Client: The target is a cytotoxin from unclassified Candidatus Omnitrophota, possibly a single domain of it: MRVFYFNSFLRVFKKFSCQQQAQINSAVAGFISCLENKTPASSGIGLKKLTSQLWEIRIGIDLRVVFSIDQDALNLVFIGNHDEIRKYLKHNNR

The starting nanobody, numbered sequentially along its chain, is: DVQLQESGGGLVQAGGSLRLSCAASGSISDLLMMGWWRQAPGKEREFVARIFPSGYERLADSVKGRFTISIDSAENTLALQMNRLKPEDTAVYYCFALGDGLYWGQGTQVTVSS

Consultant: Every structure and binding effect here is a computed prediction, not a measurement.

Client: What is the predicted impact of S to D at binder position 29? This CDR1 serine has a backbone hydrogen bond with target K49.

Consultant: Predicted binding is essentially unaffected. D29 keeps that bond, and its charge apparently adds little. The starting design stays the incumbent, our best so far.

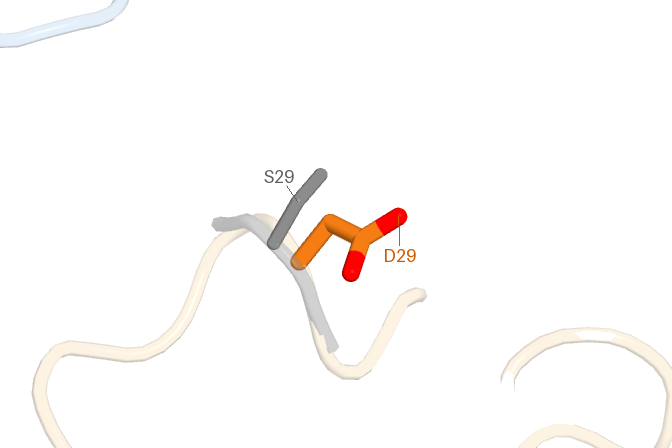
S to D at position 29, with no target residue near enough to draw; close-ups show old side chains gray, new ones orange and target residues blue. Each close-up shows one of several predicted models, with close polar atoms joined by dashes; the description keeps to bonds found in a majority of the models.

Client: Any predicted penalty from L to I at position 102, in CDR3? The leucine rests against target A41.

Consultant: None, and no bonus either, so the incumbent stays. I102 meets target S42 and I45 instead, probably an even trade between similar hydrophobic side chains.

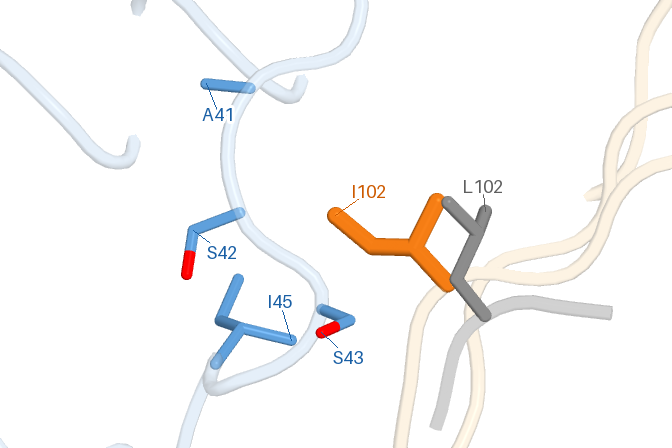
L to I at position 102, with target A41, S42, S43 and I45.

Client: Does G to M at position 99 retain, exceed or fall short of the incumbent's predicted binding? The glycine grazes target L47 and W55.

Consultant: It falls short. M99 still only grazes them, although binder D30 gains packing against target K49, and binder R50 a salt bridge to target D72. These contacts don't explain the loss.

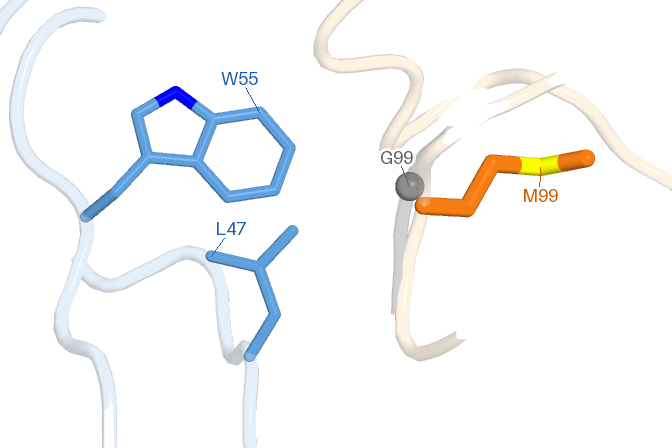
G to M at position 99, with target L47 and W55.

Client: How does D to Y at position 100 affect binding? The aspartate brushes target I45, L47 and W55.

Consultant: Predicted binding decreases. Y100 only skims target L47, and binder R58 loses its hydrogen bond to the backbone of target E36. The ring seems to find nowhere useful to sit.

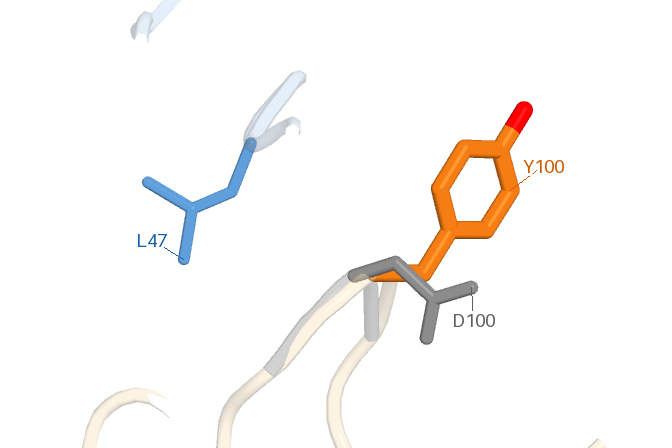
D to Y at position 100, with target L47.

Client: Any cost from S to H at position 54 with L to I at position 98? The serine brushes target Q71, while the leucine lies against target A41, I45 and L47.

Consultant: Yes, a predicted penalty. H54 has no lasting contact, and I98 only grazes target C34, A41 and L47. Looser hydrophobic packing may be responsible, but either swap could contribute.

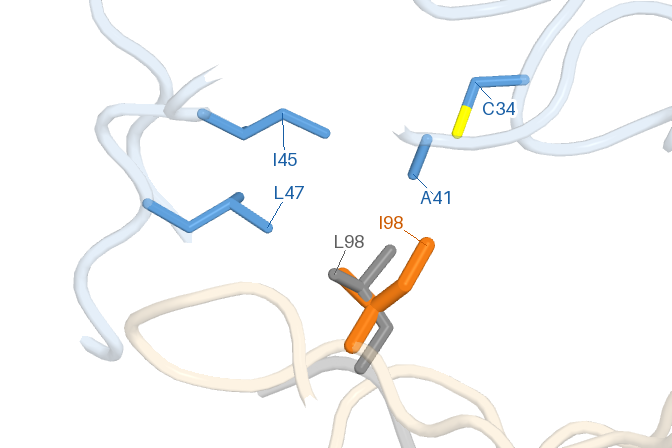
L to I at position 98, with target C34, A41, I45 and L47.

Client: Where does S to G at position 29 with G to F at position 99 stand against the incumbent? The serine bonds with target K49, and the glycine skims target L47 and W55.

Consultant: It falls short in the predictions. G29 loses the bond and F99 adds no real packing, though binder D30 settles against target K49 and W55. Position 99 may have little use for bulk, but the swaps aren't separated.

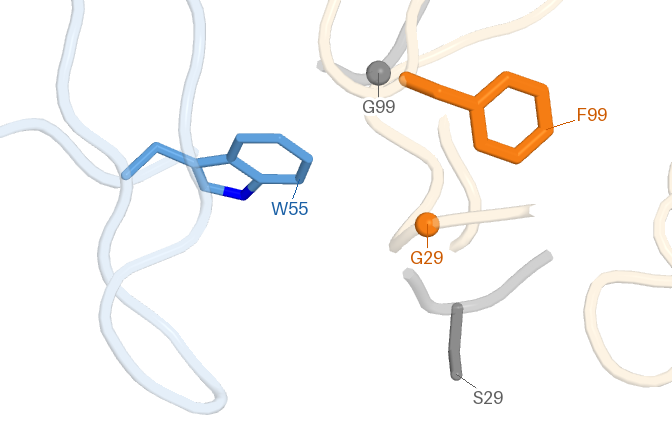
S to G at position 29 and G to F at position 99, with target W55.

Client: What is the impact of L to D at position 32? This CDR1 leucine nestles among target F31, L35, L47, W55, F67 and I69.

Consultant: Predicted binding decreases, and the nanobody shifts. D32 forms a salt bridge with target K49 and touches W55, while binder S29 and D30 lose their bonds to K49. New framework contacts with target E36, K38 and P40 don't compensate. The hydrophobic patch probably cannot accommodate a charge.

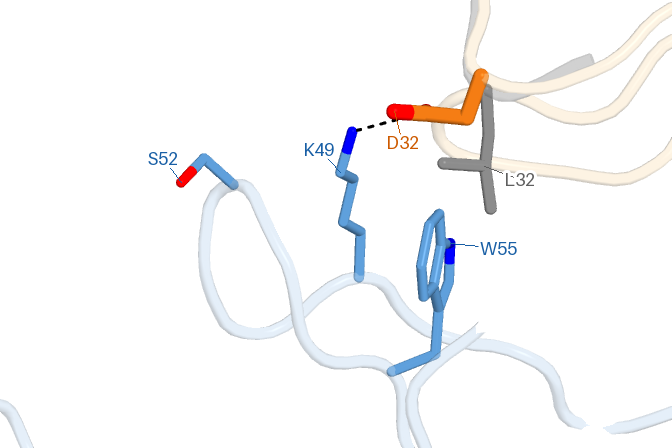
L to D at position 32, with the old binder overlaid on the new pose, beside target K49, S52 and W55.

Client: Any penalty from D to E at position 100? Again, the aspartate only brushes target I45, L47 and W55.

Consultant: None; it's a predicted bonus, and this mutant becomes the incumbent. E100 lies against target K48 and hydrogen-bonds to the backbone of K49. The extra methylene probably lets the acid reach this lysine-bearing strand.

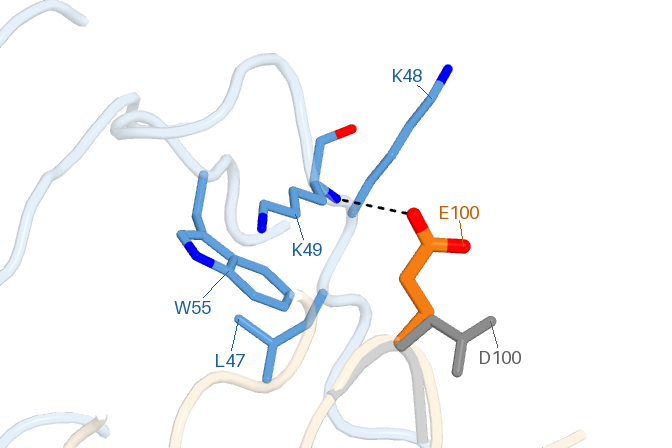
D to E at position 100, with target L47, K48, K49 and W55.

Client: How does S to T at position 29 with R to K at position 50 compare? The serine bonds with target K49, and the CDR2 arginine with the backbone of target L35.

Consultant: It falls far short of the incumbent's predicted binding. T29 keeps its bond, and K50 bonds to the backbones of target L35 and N37. Binder L32 loses target F31, while small contacts appear elsewhere. The contacts don't explain so large a drop or single out either swap.

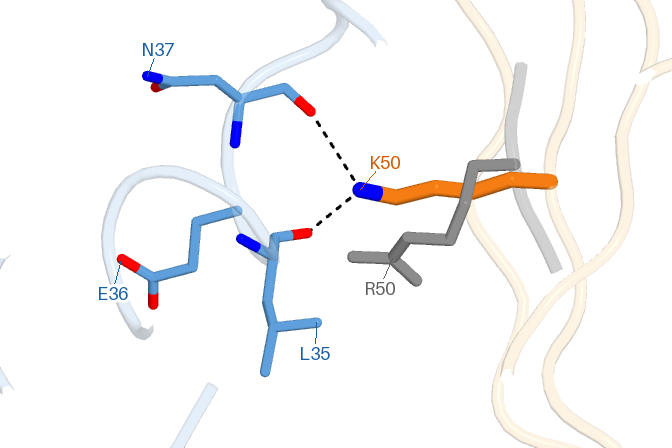
R to K at position 50, with target L35, E36 and N37.

Client: What does S to D at position 29 do with E100 in place? The serine still has its backbone bond with target K49.

Consultant: Predicted binding is again about unchanged, and the incumbent stays. The bond persists, plausibly because it depends little on the side chain.

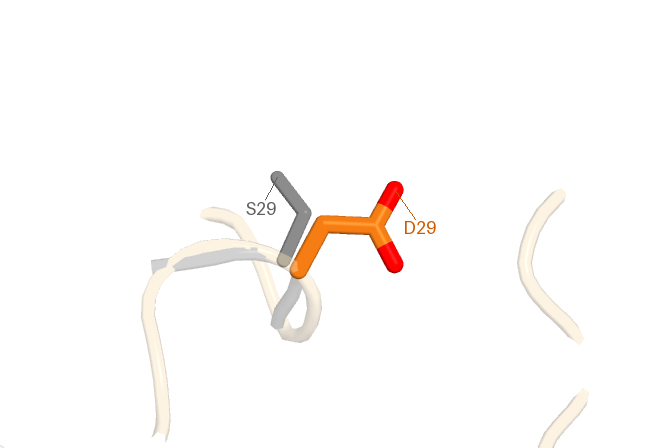
S to D at position 29, with no target residue within drawing range.

Client: Any penalty from L to W at position 98? In the incumbent, the leucine contacts target A41 and L47.

Consultant: None; predicted binding improves, making this the new incumbent. W98 spreads across target F31, C34, L35, P40, I45 and L47, and binder W37 and W104 now engage target T39. The broad indole likely fills a hydrophobic hollow that leucine leaves partly empty.

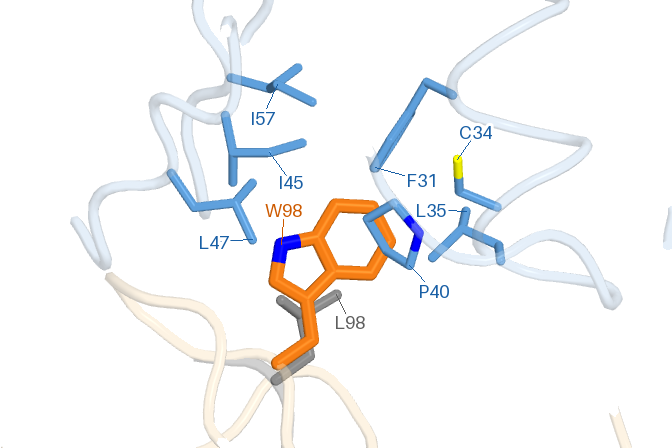
L to W at position 98, with target F31, C34, L35, P40, I45, L47 and I57.

Client: Does Y to A at position 56 with L to I at position 102 match, beat or trail the incumbent? The tyrosine rests on target Q71 and D72, the leucine on target P40, S42 and I45.

Consultant: It beats it in the predictions, and both swaps carry forward. A56 keeps the tyrosine's partners, and I102 keeps target P40 and S42. Binder R50 gains a salt bridge to target D72, and binder S54 a hydrogen bond to the backbone of target Q71. Removing the ring may let CDR2 settle closer, but neither swap is isolated on this background.

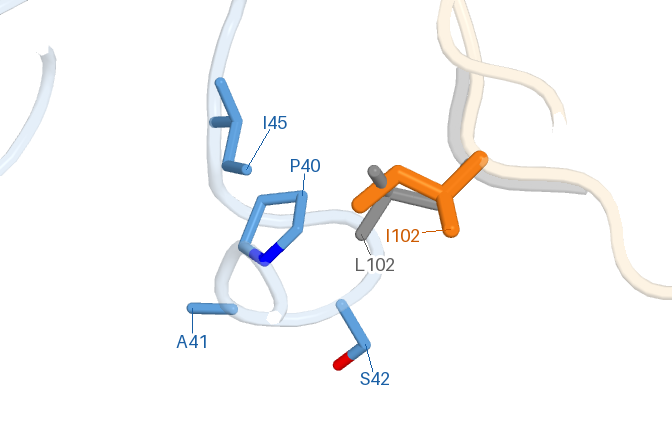
L to I at position 102, with target P40, A41, S42 and I45.

Client: What is the effect of G to A at position 99? The glycine still skims target L47 and W55.

Consultant: Predicted binding is about the same, so the incumbent stands. A99 also just skims them, and binder S29 loses its bond with target K49. A methyl seems tolerable where larger groups fare worse.

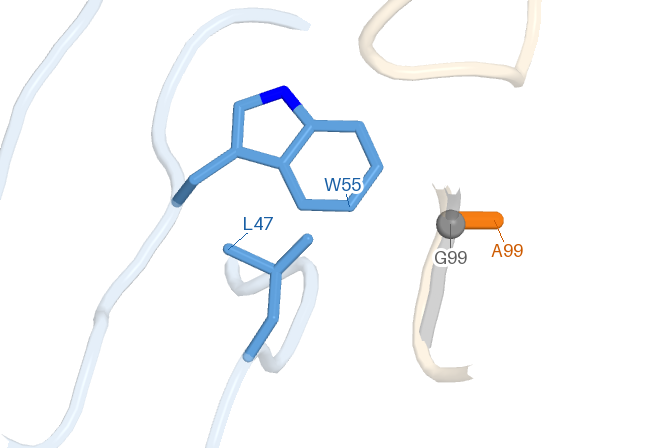
G to A at position 99, with target L47 and W55.

Client: Any penalty from F to L at position 52 with W to L at position 98? The phenylalanine contacts target M1, L35 and I69, and the tryptophan fills the hollow by target F31.

Consultant: Yes, a large predicted penalty. L52 makes only glancing contacts, L98 holds just target L47, and binder W37 loses its hydrogen bond to target T39. Undoing the tryptophan gain probably hurts, while the share from position 52 is unknown.

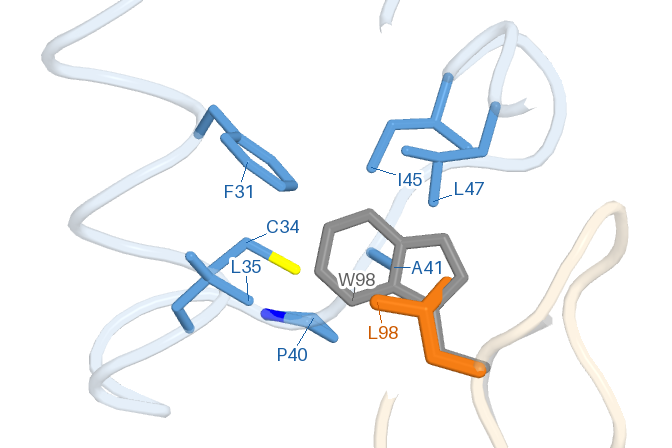
W to L at position 98, with target F31, C34, L35, P40, A41, I45 and L47.

Client: How does S to N at position 54 with W to F at position 98 compare? The serine bonds to the backbone of target Q71, and the tryptophan occupies its hollow.

Consultant: It falls far short in predicted binding. N54 keeps the bond, but F98 sits against target A41, I45 and L47, giving up F31, C34, L35 and P40. The smaller ring is the likelier cause, though the swaps come together.

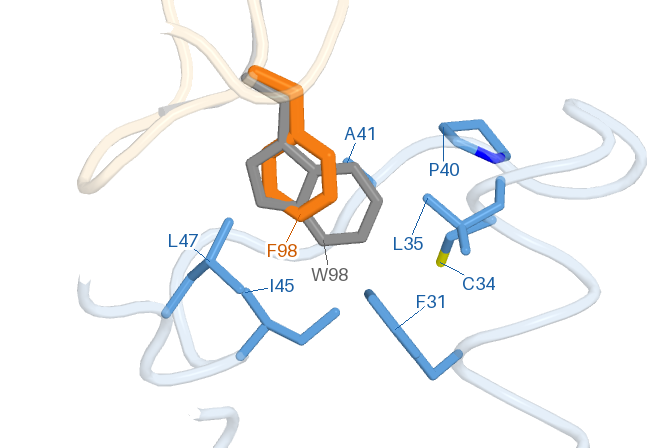
W to F at position 98, with target F31, C34, L35, P40, A41, I45 and L47.

Client: What is the impact of L to F at position 32 with R to V at position 50? The leucine sits in its hydrophobic patch, and the arginine links the backbone of target L35 with target D72.

Consultant: Predicted binding decreases sharply. F32 keeps the patch except target F31, while V50 makes no stable contact. Valine can supply neither of arginine's polar links, which may explain much of the loss, but the ring could contribute.

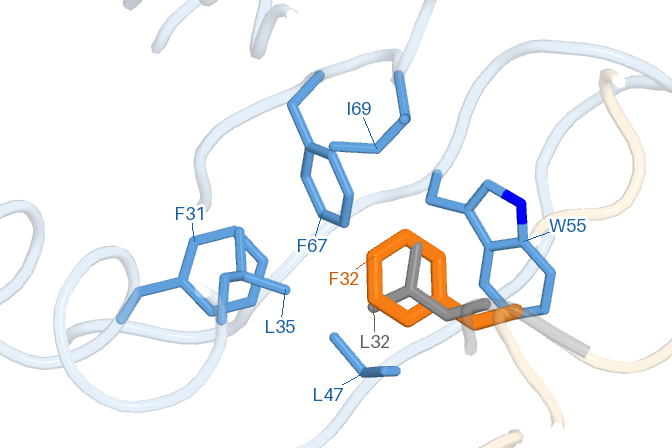
L to F at position 32, with target F31, L35, L47, W55, F67 and I69.

Client: Any penalty from L to M at position 32, where the leucine covers that same patch?

Consultant: None predicted, and no bonus either, so leucine stays. M32 reaches the same target residues, though binder R58 loses a salt bridge to target E36. A flexible hydrophobic chain apparently fits comparably.

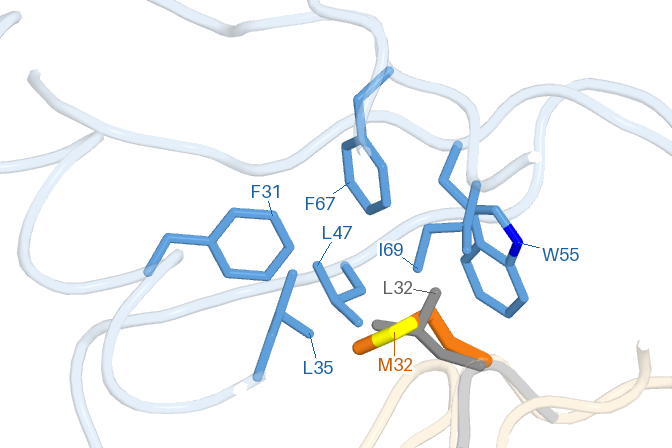
L to M at position 32, with target F31, L35, L47, W55, F67 and I69.

Client: Does L to F at position 32 with E to I at position 100 retain, exceed or fall short of the incumbent's predicted binding? The leucine fills the patch, and the glutamate engages target K48 and K49.

Consultant: It falls short. F32 covers the whole patch, but I100 only brushes target I45 and L47. Binder D30, S54 and R58 also lose polar links. Losing the glutamate's hydrogen bond plausibly matters, although neither swap is isolated.

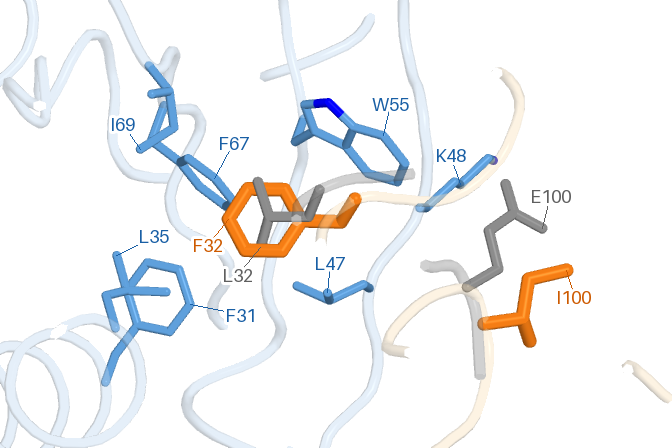
L to F at position 32 and E to I at position 100, with target F31, L35, L47, K48, W55, F67 and I69.

Client: Which design is best overall?

Consultant: The incumbent, carrying Y to A at position 56, L to W at position 98, D to E at position 100 and L to I at position 102. It is predicted to bind far better than the start, with a confidently modelled interface: DVQLQESGGGLVQAGGSLRLSCAASGSISDLLMMGWWRQAPGKEREFVARIFPSGAERLADSVKGRFTISIDSAENTLALQMNRLKPEDTAVYYCFAWGEGIYWGQGTQVTVSS

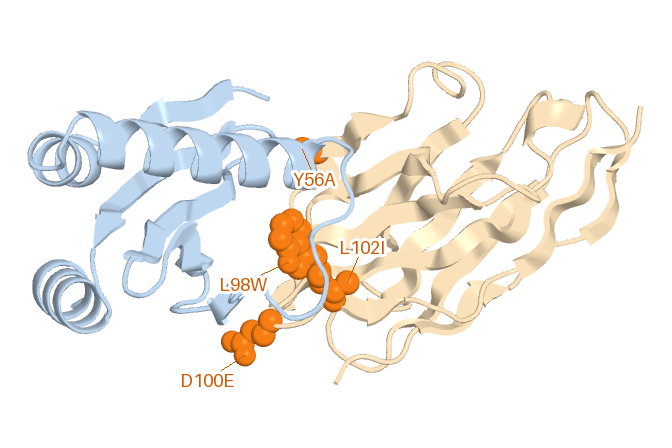
The final complex, with the target pale blue, the binder pale orange and changed side chains as orange spheres.

Client: What does this target want from a binder?

Consultant: The predictions favor a hydrophobic core with polar links around it. In the binder, that means leucine or methionine at 32 and tryptophan at 98, both against the target surface around F31, L35 and L47, with F52 alongside. At the edges, they favor binder E100 and D30 near target K49, and binder R50 bridging target L35 and D72. Binder A56 and I102 are supported as a pair, and position 29 tolerates aspartate.

They argue against charge at binder position 32, anything larger than alanine at 99, and tyrosine at 100. Smaller side chains at 98 also fare worse, as do replacements for the arginine at 50, though that evidence comes only from paired swaps.